# Fitting a nanobody to a helical surface of RuvC

A protein surface that mixes hydrocarbon with charge poses a double problem: a binder must cover the greasy side chains without stranding the charged ones away from water. The target here, the crossover junction endodeoxyribonuclease RuvC from Anaplasmataceae, presented such a surface, built mostly from helices. All structures, and every judgment of whether a swap helped, hurt or preserved binding, were computed rather than measured.

Target sequence: MNVIGLDPGLNHTGWGILSIEKDIKLIGNGVIKTNNKETPGQRLNKIHKELINILNSYQINSASMEEVFINKNPRSSISLCYARGVLLLTLNAMNIQVFEYSSNYVKKSITGNGHAKKEQVHFMVEKILNVEFKGTYDISDAIAVALCHAYSKNNF

Starting nanobody: ELQLVESGGGLVQAGGSLTVSCAASGDISGIVVMGWSRQAPGKERELVAEIFLIGLTKYADTVKGRFTISRDNAKNTLYLQMNSLKPEDTAMYYCAALTLEGDPFYEHWGQGTQVTVSG

Backbone model:
Amino acid sequence: MNVIGLDPGLNHTGWGILSIEKDIKLIGNGVIKTNNKETPGQRLNKIHKELINILNSYQINSASMEEVFINKNPRSSISLCYARGVLLLTLNAMNIQVFEYSSNYVKKSITGNGHAKKEQVHFMVEKILNVEFKGTYDISDAIAVALCHAYSKNNF
Amino acid sequence: ELQLVESGGGLVQAGGSLTVSCAASGDISGIVVMGWSRQAPGKERELVAEIFLIGLTKYADTVKGRFTISRDNAKNTLYLQMNSLKPEDTAMYYCAALTLEGDPFYEHWGQGTQVTVSG
């Protein structure tokens, strides 16, 4: 069973794929990047096409992402919603069910603290999967929601 | 201050079973991993089993299928159920916990409980 975690963003969309069998393994990860000099439609189309390629490469059974949180910066919230919309459309078109989790729930599942810092989440993702990441938190945030999703049914 | 106290060690015949326990007390908030390690005389300490807050369990290859780690969150107690015991399992068994307070690599250790398996 393969699950994908997604960290939506118009500039950067992080993704991570877990294989859930006897053990949990990270089998793929990356960041979809767009150019802010392109039109919004061009940027969204790139996210769409790159996600399709990822979904075809790994045979994904379910997807996960954080629930939307509207902050006081309307522009960043709108850009987030654009990216989320394209991800939801693409996943639905490929018959992949999407599960959403609050940021606090994801953080609490991983670190025991619903208000954990990104560094703490990053550390725990690396510890759980016995891997090291370089670069931004987009990948570790995507993987954190995938881990939360993979273990959500263990909280009966 | 976090304290870990092991109990339940003892003498058992080969092929037998034993459960060891680790009671956590004090500042238990922030524990994200608990586990068991063991050390035989003249040997290096080795990781036996871990349980993560999220629910993931991991085992050393030498104990897979024989040992089961579990945690009772209401009692803040960690267990290691050991079945089909072998003389090679004879060791001091230590409880450990990882917290994220301050330095993320801060491990806490108990004093250990002796398990002796007679052939």

Numbering runs sequentially along each chain. Residues named from 32 to 105 belong to the nanobody, and all others to the target. Each round modified the working design, the best one found so far.

## Round 1: lysine in place of Phe52, methionine in place of Leu56

In the nanobody's CDR2 loop, Phe52 rested against target Lys127 and Ile128, and Leu56 against Tyr151. The swaps probably made a far worse binder. No reliable complex emerged, perhaps because lysine brought charge to a nonpolar contact, although methionine may have contributed.

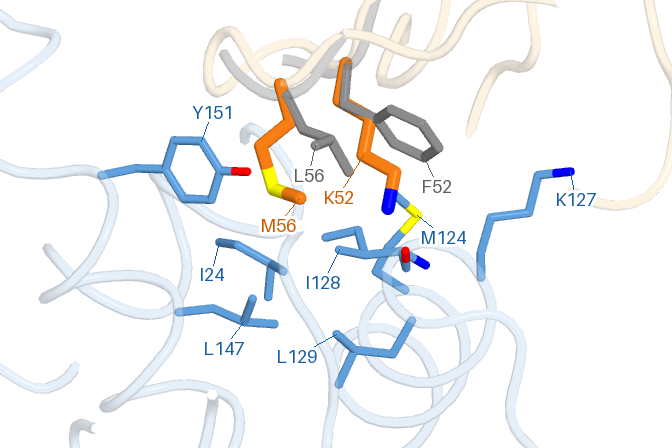
Lys52 and Met56 (orange) overlaid on the old side chains (gray) in the earlier pose, near target Lys127, Ile128 and Tyr151 (blue). Throughout, dashed lines are the polar contacts of just the one model drawn; a bond that most other predictions lack is treated as absent in the text.

## Round 2: isoleucine in place of Leu56, serine in place of Pro104

Leu56 touched target Tyr151, while Pro104 in CDR3 had no lasting partner. The predicted verdict was a gain, and both swaps were kept. Ile56 reached Ile24 as well as Tyr151, and Ser104 grazed Gln120. Elsewhere, Val33 and Lys58 engaged target Lys127 and Lys64 paired with Asp23, while Leu100 lost its original contacts. Isoleucine's branching may have fitted better, but neither swap was tested alone.

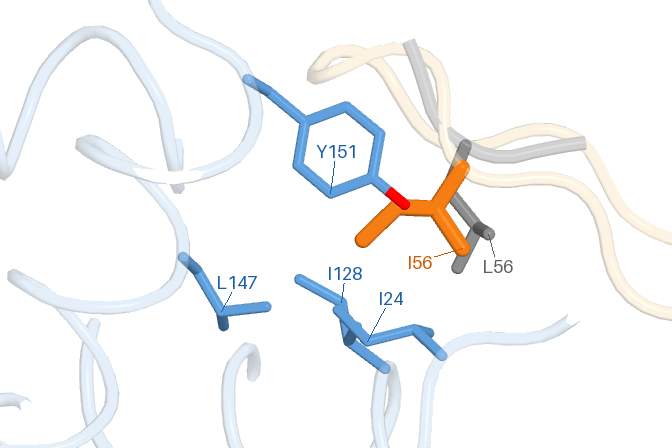
Isoleucine in place of Leu56, near target Ile24 and Tyr151.

## Round 3: valine in place of Leu53, leucine in place of Phe105

Leu53 in CDR2 brushed target Lys108, Thr111 and Gly112; Phe105 in CDR3 covered Gln120, Phe123 and Met124. Predicted binding was worse than that of the working design. Val53 settled against Thr111 and Gly112, and Leu105 against Phe123 and Lys127, but Glu50 lost its salt bridge to Lys127. Leucine may have been a poor substitute for the broad ring.

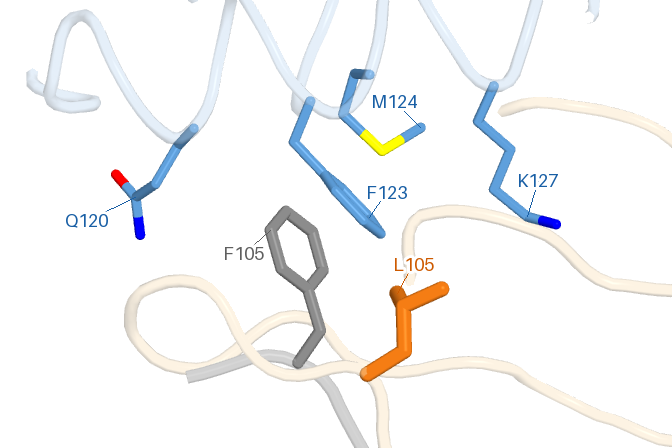
Leucine in place of Phe105, near target Gln120, Phe123 and Met124.

## Round 4: phenylalanine in place of Val32, methionine in place of Phe52, leucine in place of Ile56

Val32 in CDR1 touched target Thr111 and Met124, Phe52 spanned Met124, Lys127 and Ile128, and Ile56 met Ile24 and Tyr151. Compared with the working design, the variant showed a large loss of predicted affinity. It could not be placed reliably; crowding at 32 and loss of the ring at 52 were both plausible causes.

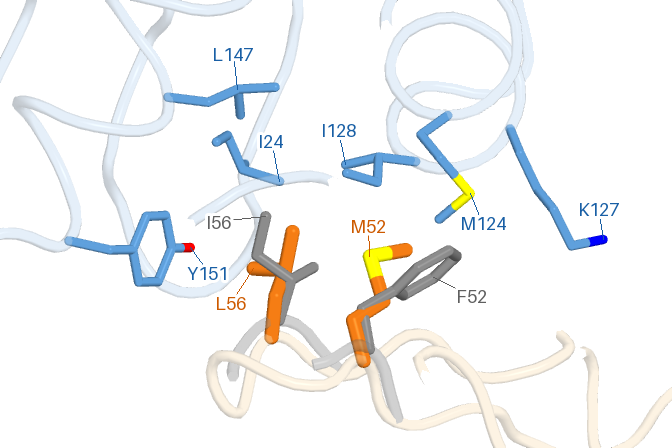
Leu56 and Met52 laid onto the earlier pose, near target Ile24, Ile128 and Tyr151.

## Round 5: serine in place of Val33, methionine in place of Ile54, alanine in place of Leu100

Val33 in CDR1 lay against target Lys127, Ile54 in CDR2 against Ser109, Leu147 and Tyr151, and Leu100 in CDR3 against Gln120. The complex was predicted to be far looser. Its geometry was uncertain, but shrinking or reshaping nonpolar side chains in every loop probably spoiled the fit.

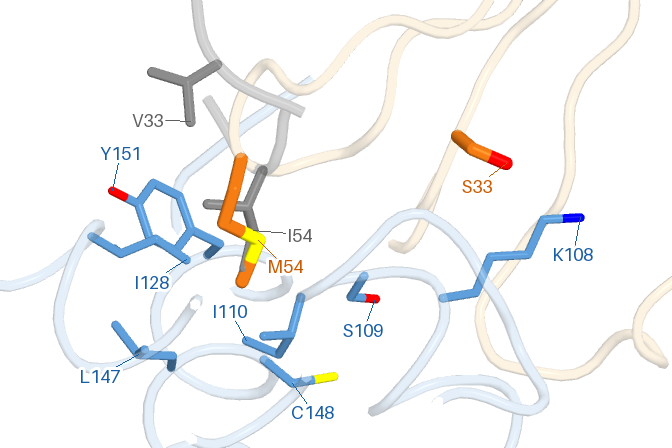
The swaps to Met54 and Ser33, with target Ser109, Leu147 and Tyr151.

## Round 6: isoleucine in place of Val33, arginine in place of Glu50

Val33 leaned on target Lys127, with which Glu50 in CDR2 formed a salt bridge. The modelled change was probably neutral and was not kept. Ile33 shifted to Met124, Arg50 put positive charge beside Lys127, and Phe52, Lys58 and Leu98 gave up some contact. The salt bridge therefore seemed dispensable, unless isoleucine compensated.

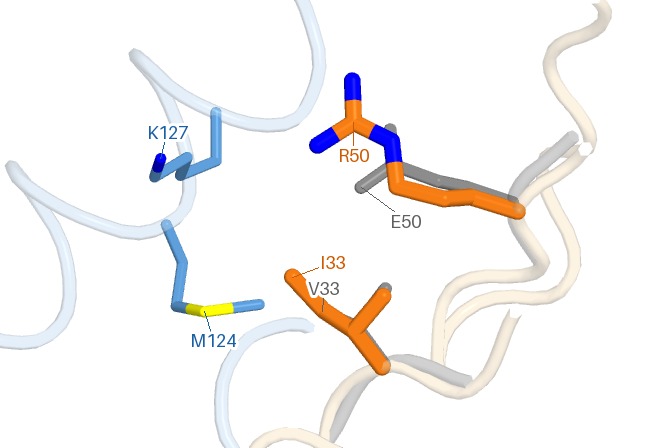
The swaps to Ile33 and Arg50, with target Met124 and Lys127.

## Round 7: arginine in place of Phe52, isoleucine in place of Ser104

Phe52 covered target Met124, Lys127 and Ile128, whereas Ser104 only skimmed Gln120. The computed verdict was a large loss. With no dependable structure the cause remained an inference, but arginine would have put a cation against hydrocarbon and beside a lysine.

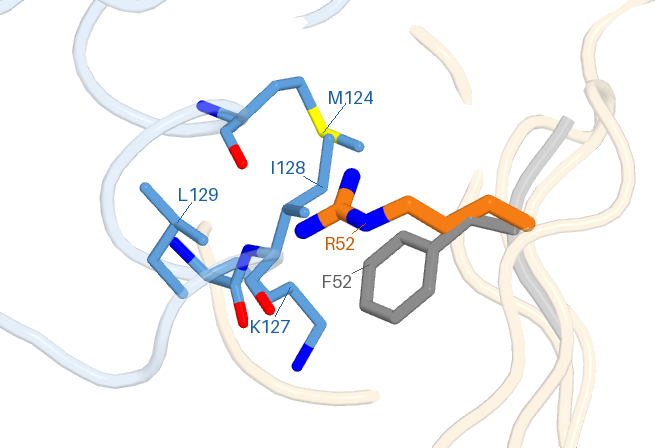
Arginine in place of Phe52, laid onto the earlier pose near target Met124, Lys127 and Ile128.

## Round 8: glutamate in place of Phe52, tryptophan in place of Ile56

Phe52 sat on target Met124, Lys127 and Ile128, and Ile56 on Ile24 and Tyr151. Binding was predicted to be far worse than that of the working design. No convincing arrangement was found. Although glutamate complements lysine, burying it may have been costly, and tryptophan may have been too bulky.

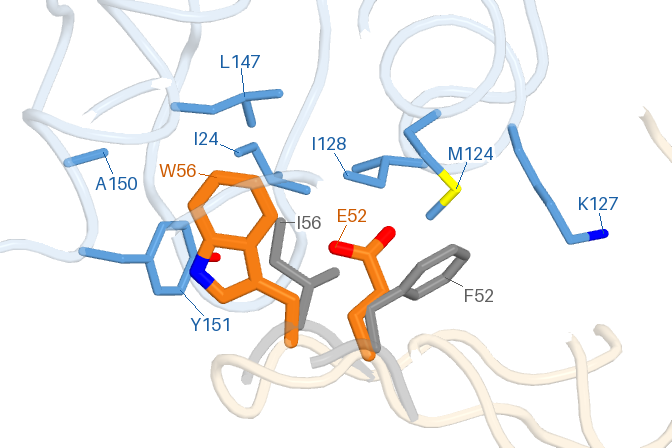
Glu52 and Trp56 laid onto the earlier pose, near target Ile24, Lys127 and Tyr151.

## Round 9: tyrosine in place of Leu98, valine in place of Phe105

In CDR3, Leu98 touched target Lys127, and Phe105 touched Gln120, Phe123 and Met124. Relative to the working design, predicted affinity fell. Tyr98 reached Phe123 and hydrogen-bonded to Lys127, but Val105 missed Met124, and Val32, Ile54 and Ile56 shed contacts. As in round 3, gains elsewhere apparently failed to offset a smaller residue at 105.

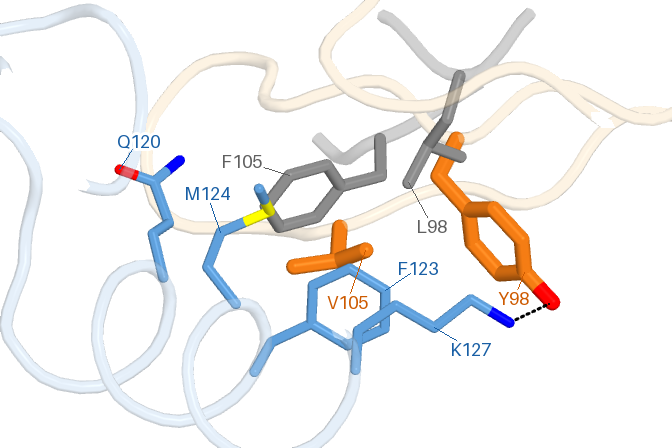
The swaps to Val105 and Tyr98, with target Phe123, Met124 and Lys127.

## Round 10: tryptophan in place of Phe52, valine in place of Phe105

Both phenylalanines touched target Met124, with Phe52 extending to Lys127 and Ile128, and Phe105 to Gln120 and Phe123. The complex was expected to be much looser. It had no well-defined geometry, whereas the earlier Val105 variant had one, so suspicion fell on tryptophan's larger ring.

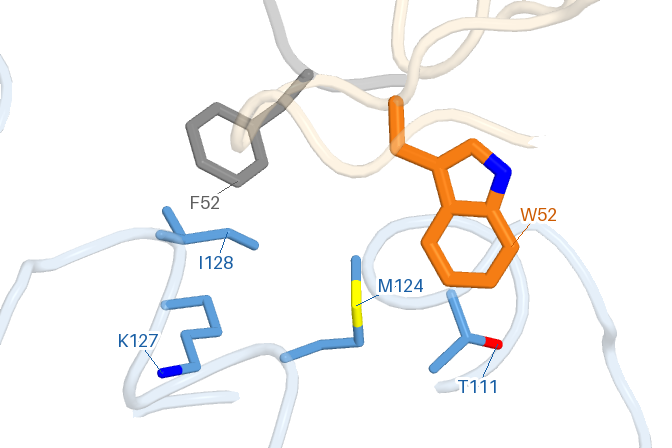
Tryptophan in place of Phe52, near target Met124, Lys127 and Ile128.

## Round 11: valine in place of Ile56, glutamine in place of Asp103, aspartate in place of Ser104

Ile56 met target Ile24 and Tyr151. In CDR3, Asp103 formed a salt bridge with Lys117 and a backbone hydrogen bond to Gln120, which Ser104 brushed. The result was predicted to be a better binder and became the working design. Val56 added Ile128, Gln103 lay against Lys117 and kept the backbone bond, and Asp104 still only grazed Gln120. Valine may have nested more snugly, though the credit could not be divided.

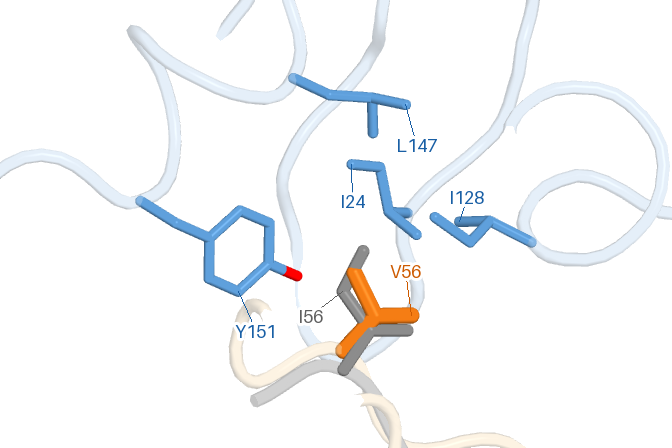
Valine in place of Ile56, near target Ile24, Ile128 and Tyr151.

## Round 12: lysine in place of Ile54, leucine in place of Val56, aspartate in place of Gln103

Ile54 contacted target Ser109, Leu147 and Tyr151; Val56 contacted Ile24, Ile128 and Tyr151; Gln103 met Lys117 and Gln120. The predicted verdict was a heavy loss. Lys54 retained only Tyr151, and Leu56 traded Ile128 for Phe156. Asp103 regained its salt bridge, which apparently could not repay the disturbed CDR2 packing.

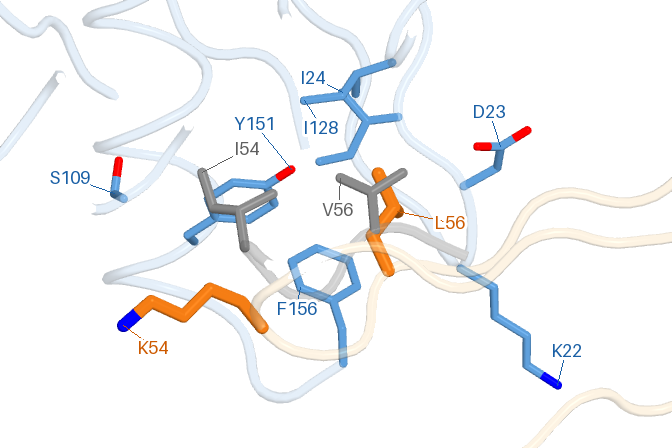
The swaps to Lys54 and Leu56, with target Ile24, Tyr151 and Phe156.

## Round 13: tryptophan in place of Phe52, valine in place of Leu53

Phe52 rested on target Met124, Lys127 and Ile128, while Leu53 skimmed Lys108, Ser109, Thr111 and Gly112. Computed binding was far worse than that of the working design. Again a Trp52 variant could not be positioned with confidence, suggesting that aromatic character alone was insufficient there.

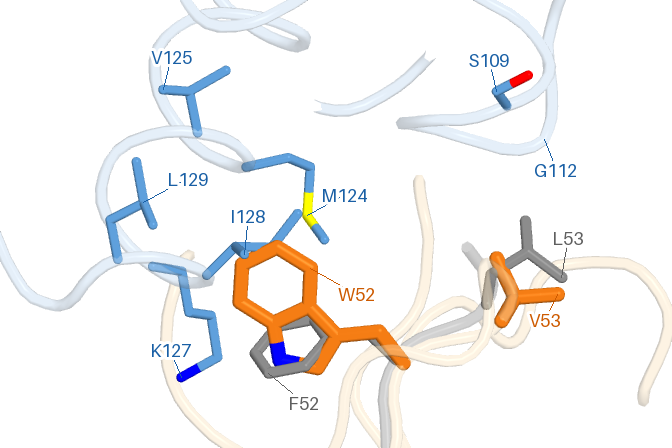
Trp52 and Val53 laid onto the earlier pose, near target Gly112, Met124 and Ile128.

## Round 14: serine in place of Val33, lysine in place of Ile54, leucine in place of Val56

Val33 lightly touched target Met124 and Lys127, while Ile54 and Val56 shared the nonpolar patch around Tyr151. Against the working design, the variant showed a steep loss of modelled affinity. Ser33 merely brushed Lys127, Lys54 lost Leu147, and Leu56 left Ile128 and Tyr151 for Phe156. Longer side chains, one charged, probably suited this patch poorly.

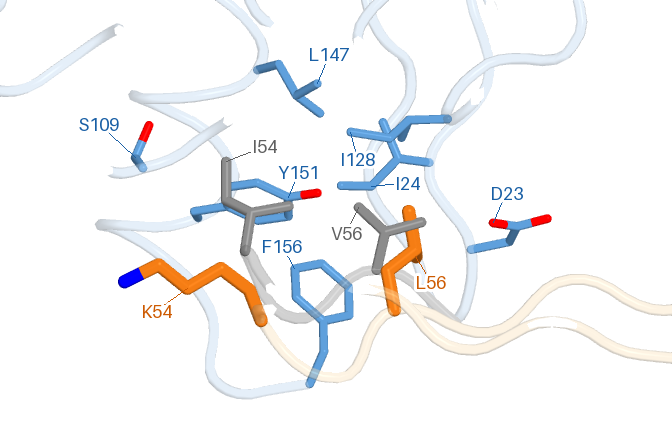
The swaps to Lys54 and Leu56, with target Leu147, Tyr151 and Phe156.

## Round 15: proline in place of Leu100, aspartate in place of Gln103

Both old residues contacted target Gln120, and Gln103 also met Lys117. The complex was predicted to be far looser, and no trustworthy structure resulted. Because earlier working designs had carried Asp103, proline was the likelier cause, perhaps by distorting CDR3.

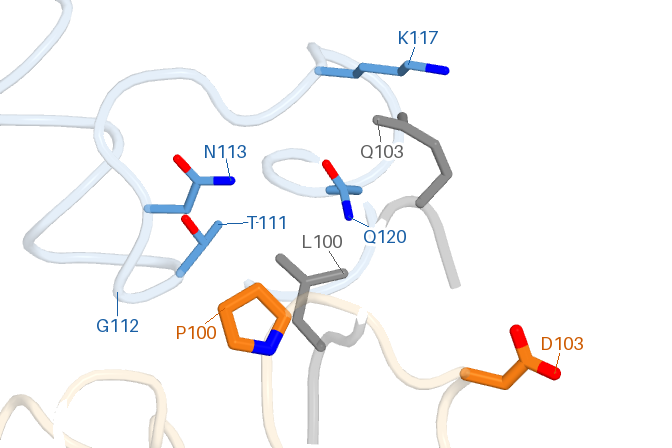
The swaps to Pro100 and Asp103, with target Thr111, Lys117 and Gln120.

## Round 16: leucine in place of Val56, aspartate in place of Gln103, serine in place of Asp104

Val56 touched target Ile24, Ile128 and Tyr151, Gln103 engaged Lys117 and Gln120, and Asp104 grazed Gln120. These swaps gave a much worse predicted binder. Leu56 again missed Ile128, Asp103 made only glancing contact, and Ser104 had no steady partner. Both loops seemed less well seated, though the contacts hardly explained so large a drop.

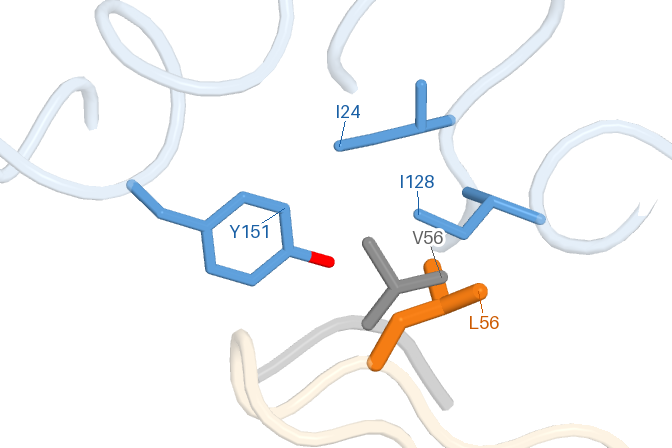
Leucine in place of Val56, near target Ile24, Ile128 and Tyr151.

## Round 17: proline in place of Val32, aspartate in place of Gln103

Val32 lay against target Thr111 and Met124, and Gln103 met Lys117 and Gln120. The computed verdict was a gain, and both swaps were kept. Pro32 preserved valine's contacts, Asp103 restored the Lys117 salt bridge while holding the backbone bond, and Leu98 reached Phe123. Proline may have stiffened CDR1 usefully, but its effect was not separated from aspartate's.

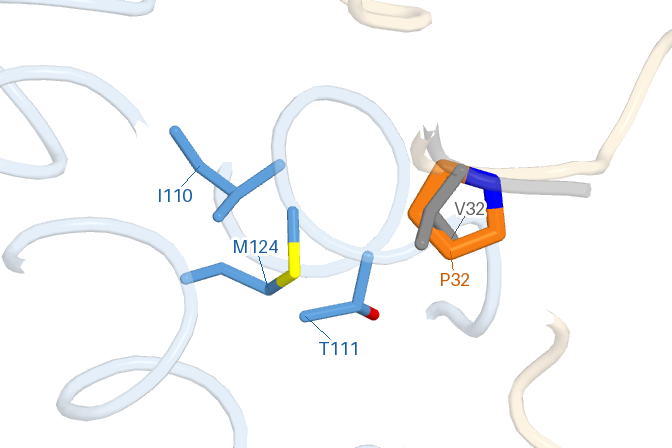
Proline in place of Val32, near target Ile110, Thr111 and Met124.

## The design with Pro32, Val56 and Asp104

Round 17 gave the best design overall, predicted to bind far better than the start. Its net changes were proline in place of Val32, valine in place of Leu56 and aspartate in place of Pro104.

Final nanobody: ELQLVESGGGLVQAGGSLTVSCAASGDISGIPVMGWSRQAPGKERELVAEIFLIGVTKYADTVKGRFTISRDNAKNTLYLQMNSLKPEDTAMYYCAALTLEGDDFYEHWGQGTQVTVSG

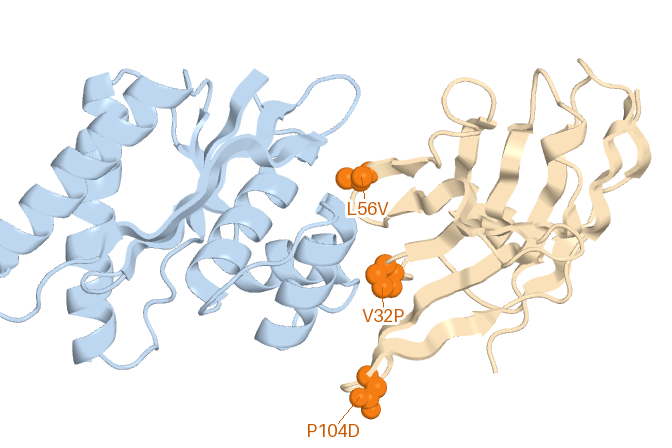
The final complex, with the target pale blue, the nanobody pale orange and the changed side chains as orange spheres.

## What this target wants from a binder

The predictions favored a closely fitted nonpolar core in CDR2: phenylalanine at 52 over target Met124, Lys127 and Ile128; isoleucine at 54 against Leu147 and Tyr151; and a compact β-branched residue at 56 among Ile24, Ile128 and Tyr151. Around it, they favored proline or valine at 32 against Thr111 and Met124, and Leu98 and an aromatic ring at 105 against Phe123. Polar contacts completed the interface, with Lys58 bonding to target backbone, Asp103 engaging Lys117 and Gln120, and Glu50 forming a seemingly less important bridge to Lys127.

Every variant that replaced Phe52 or Ile54, or returned leucine to 56, was predicted to bind far worse. Smaller aliphatic residues at 105, and alanine or proline at 100, also accompanied losses. Because the swaps came in groups, these warnings are firmest where the same pattern recurred with different partners.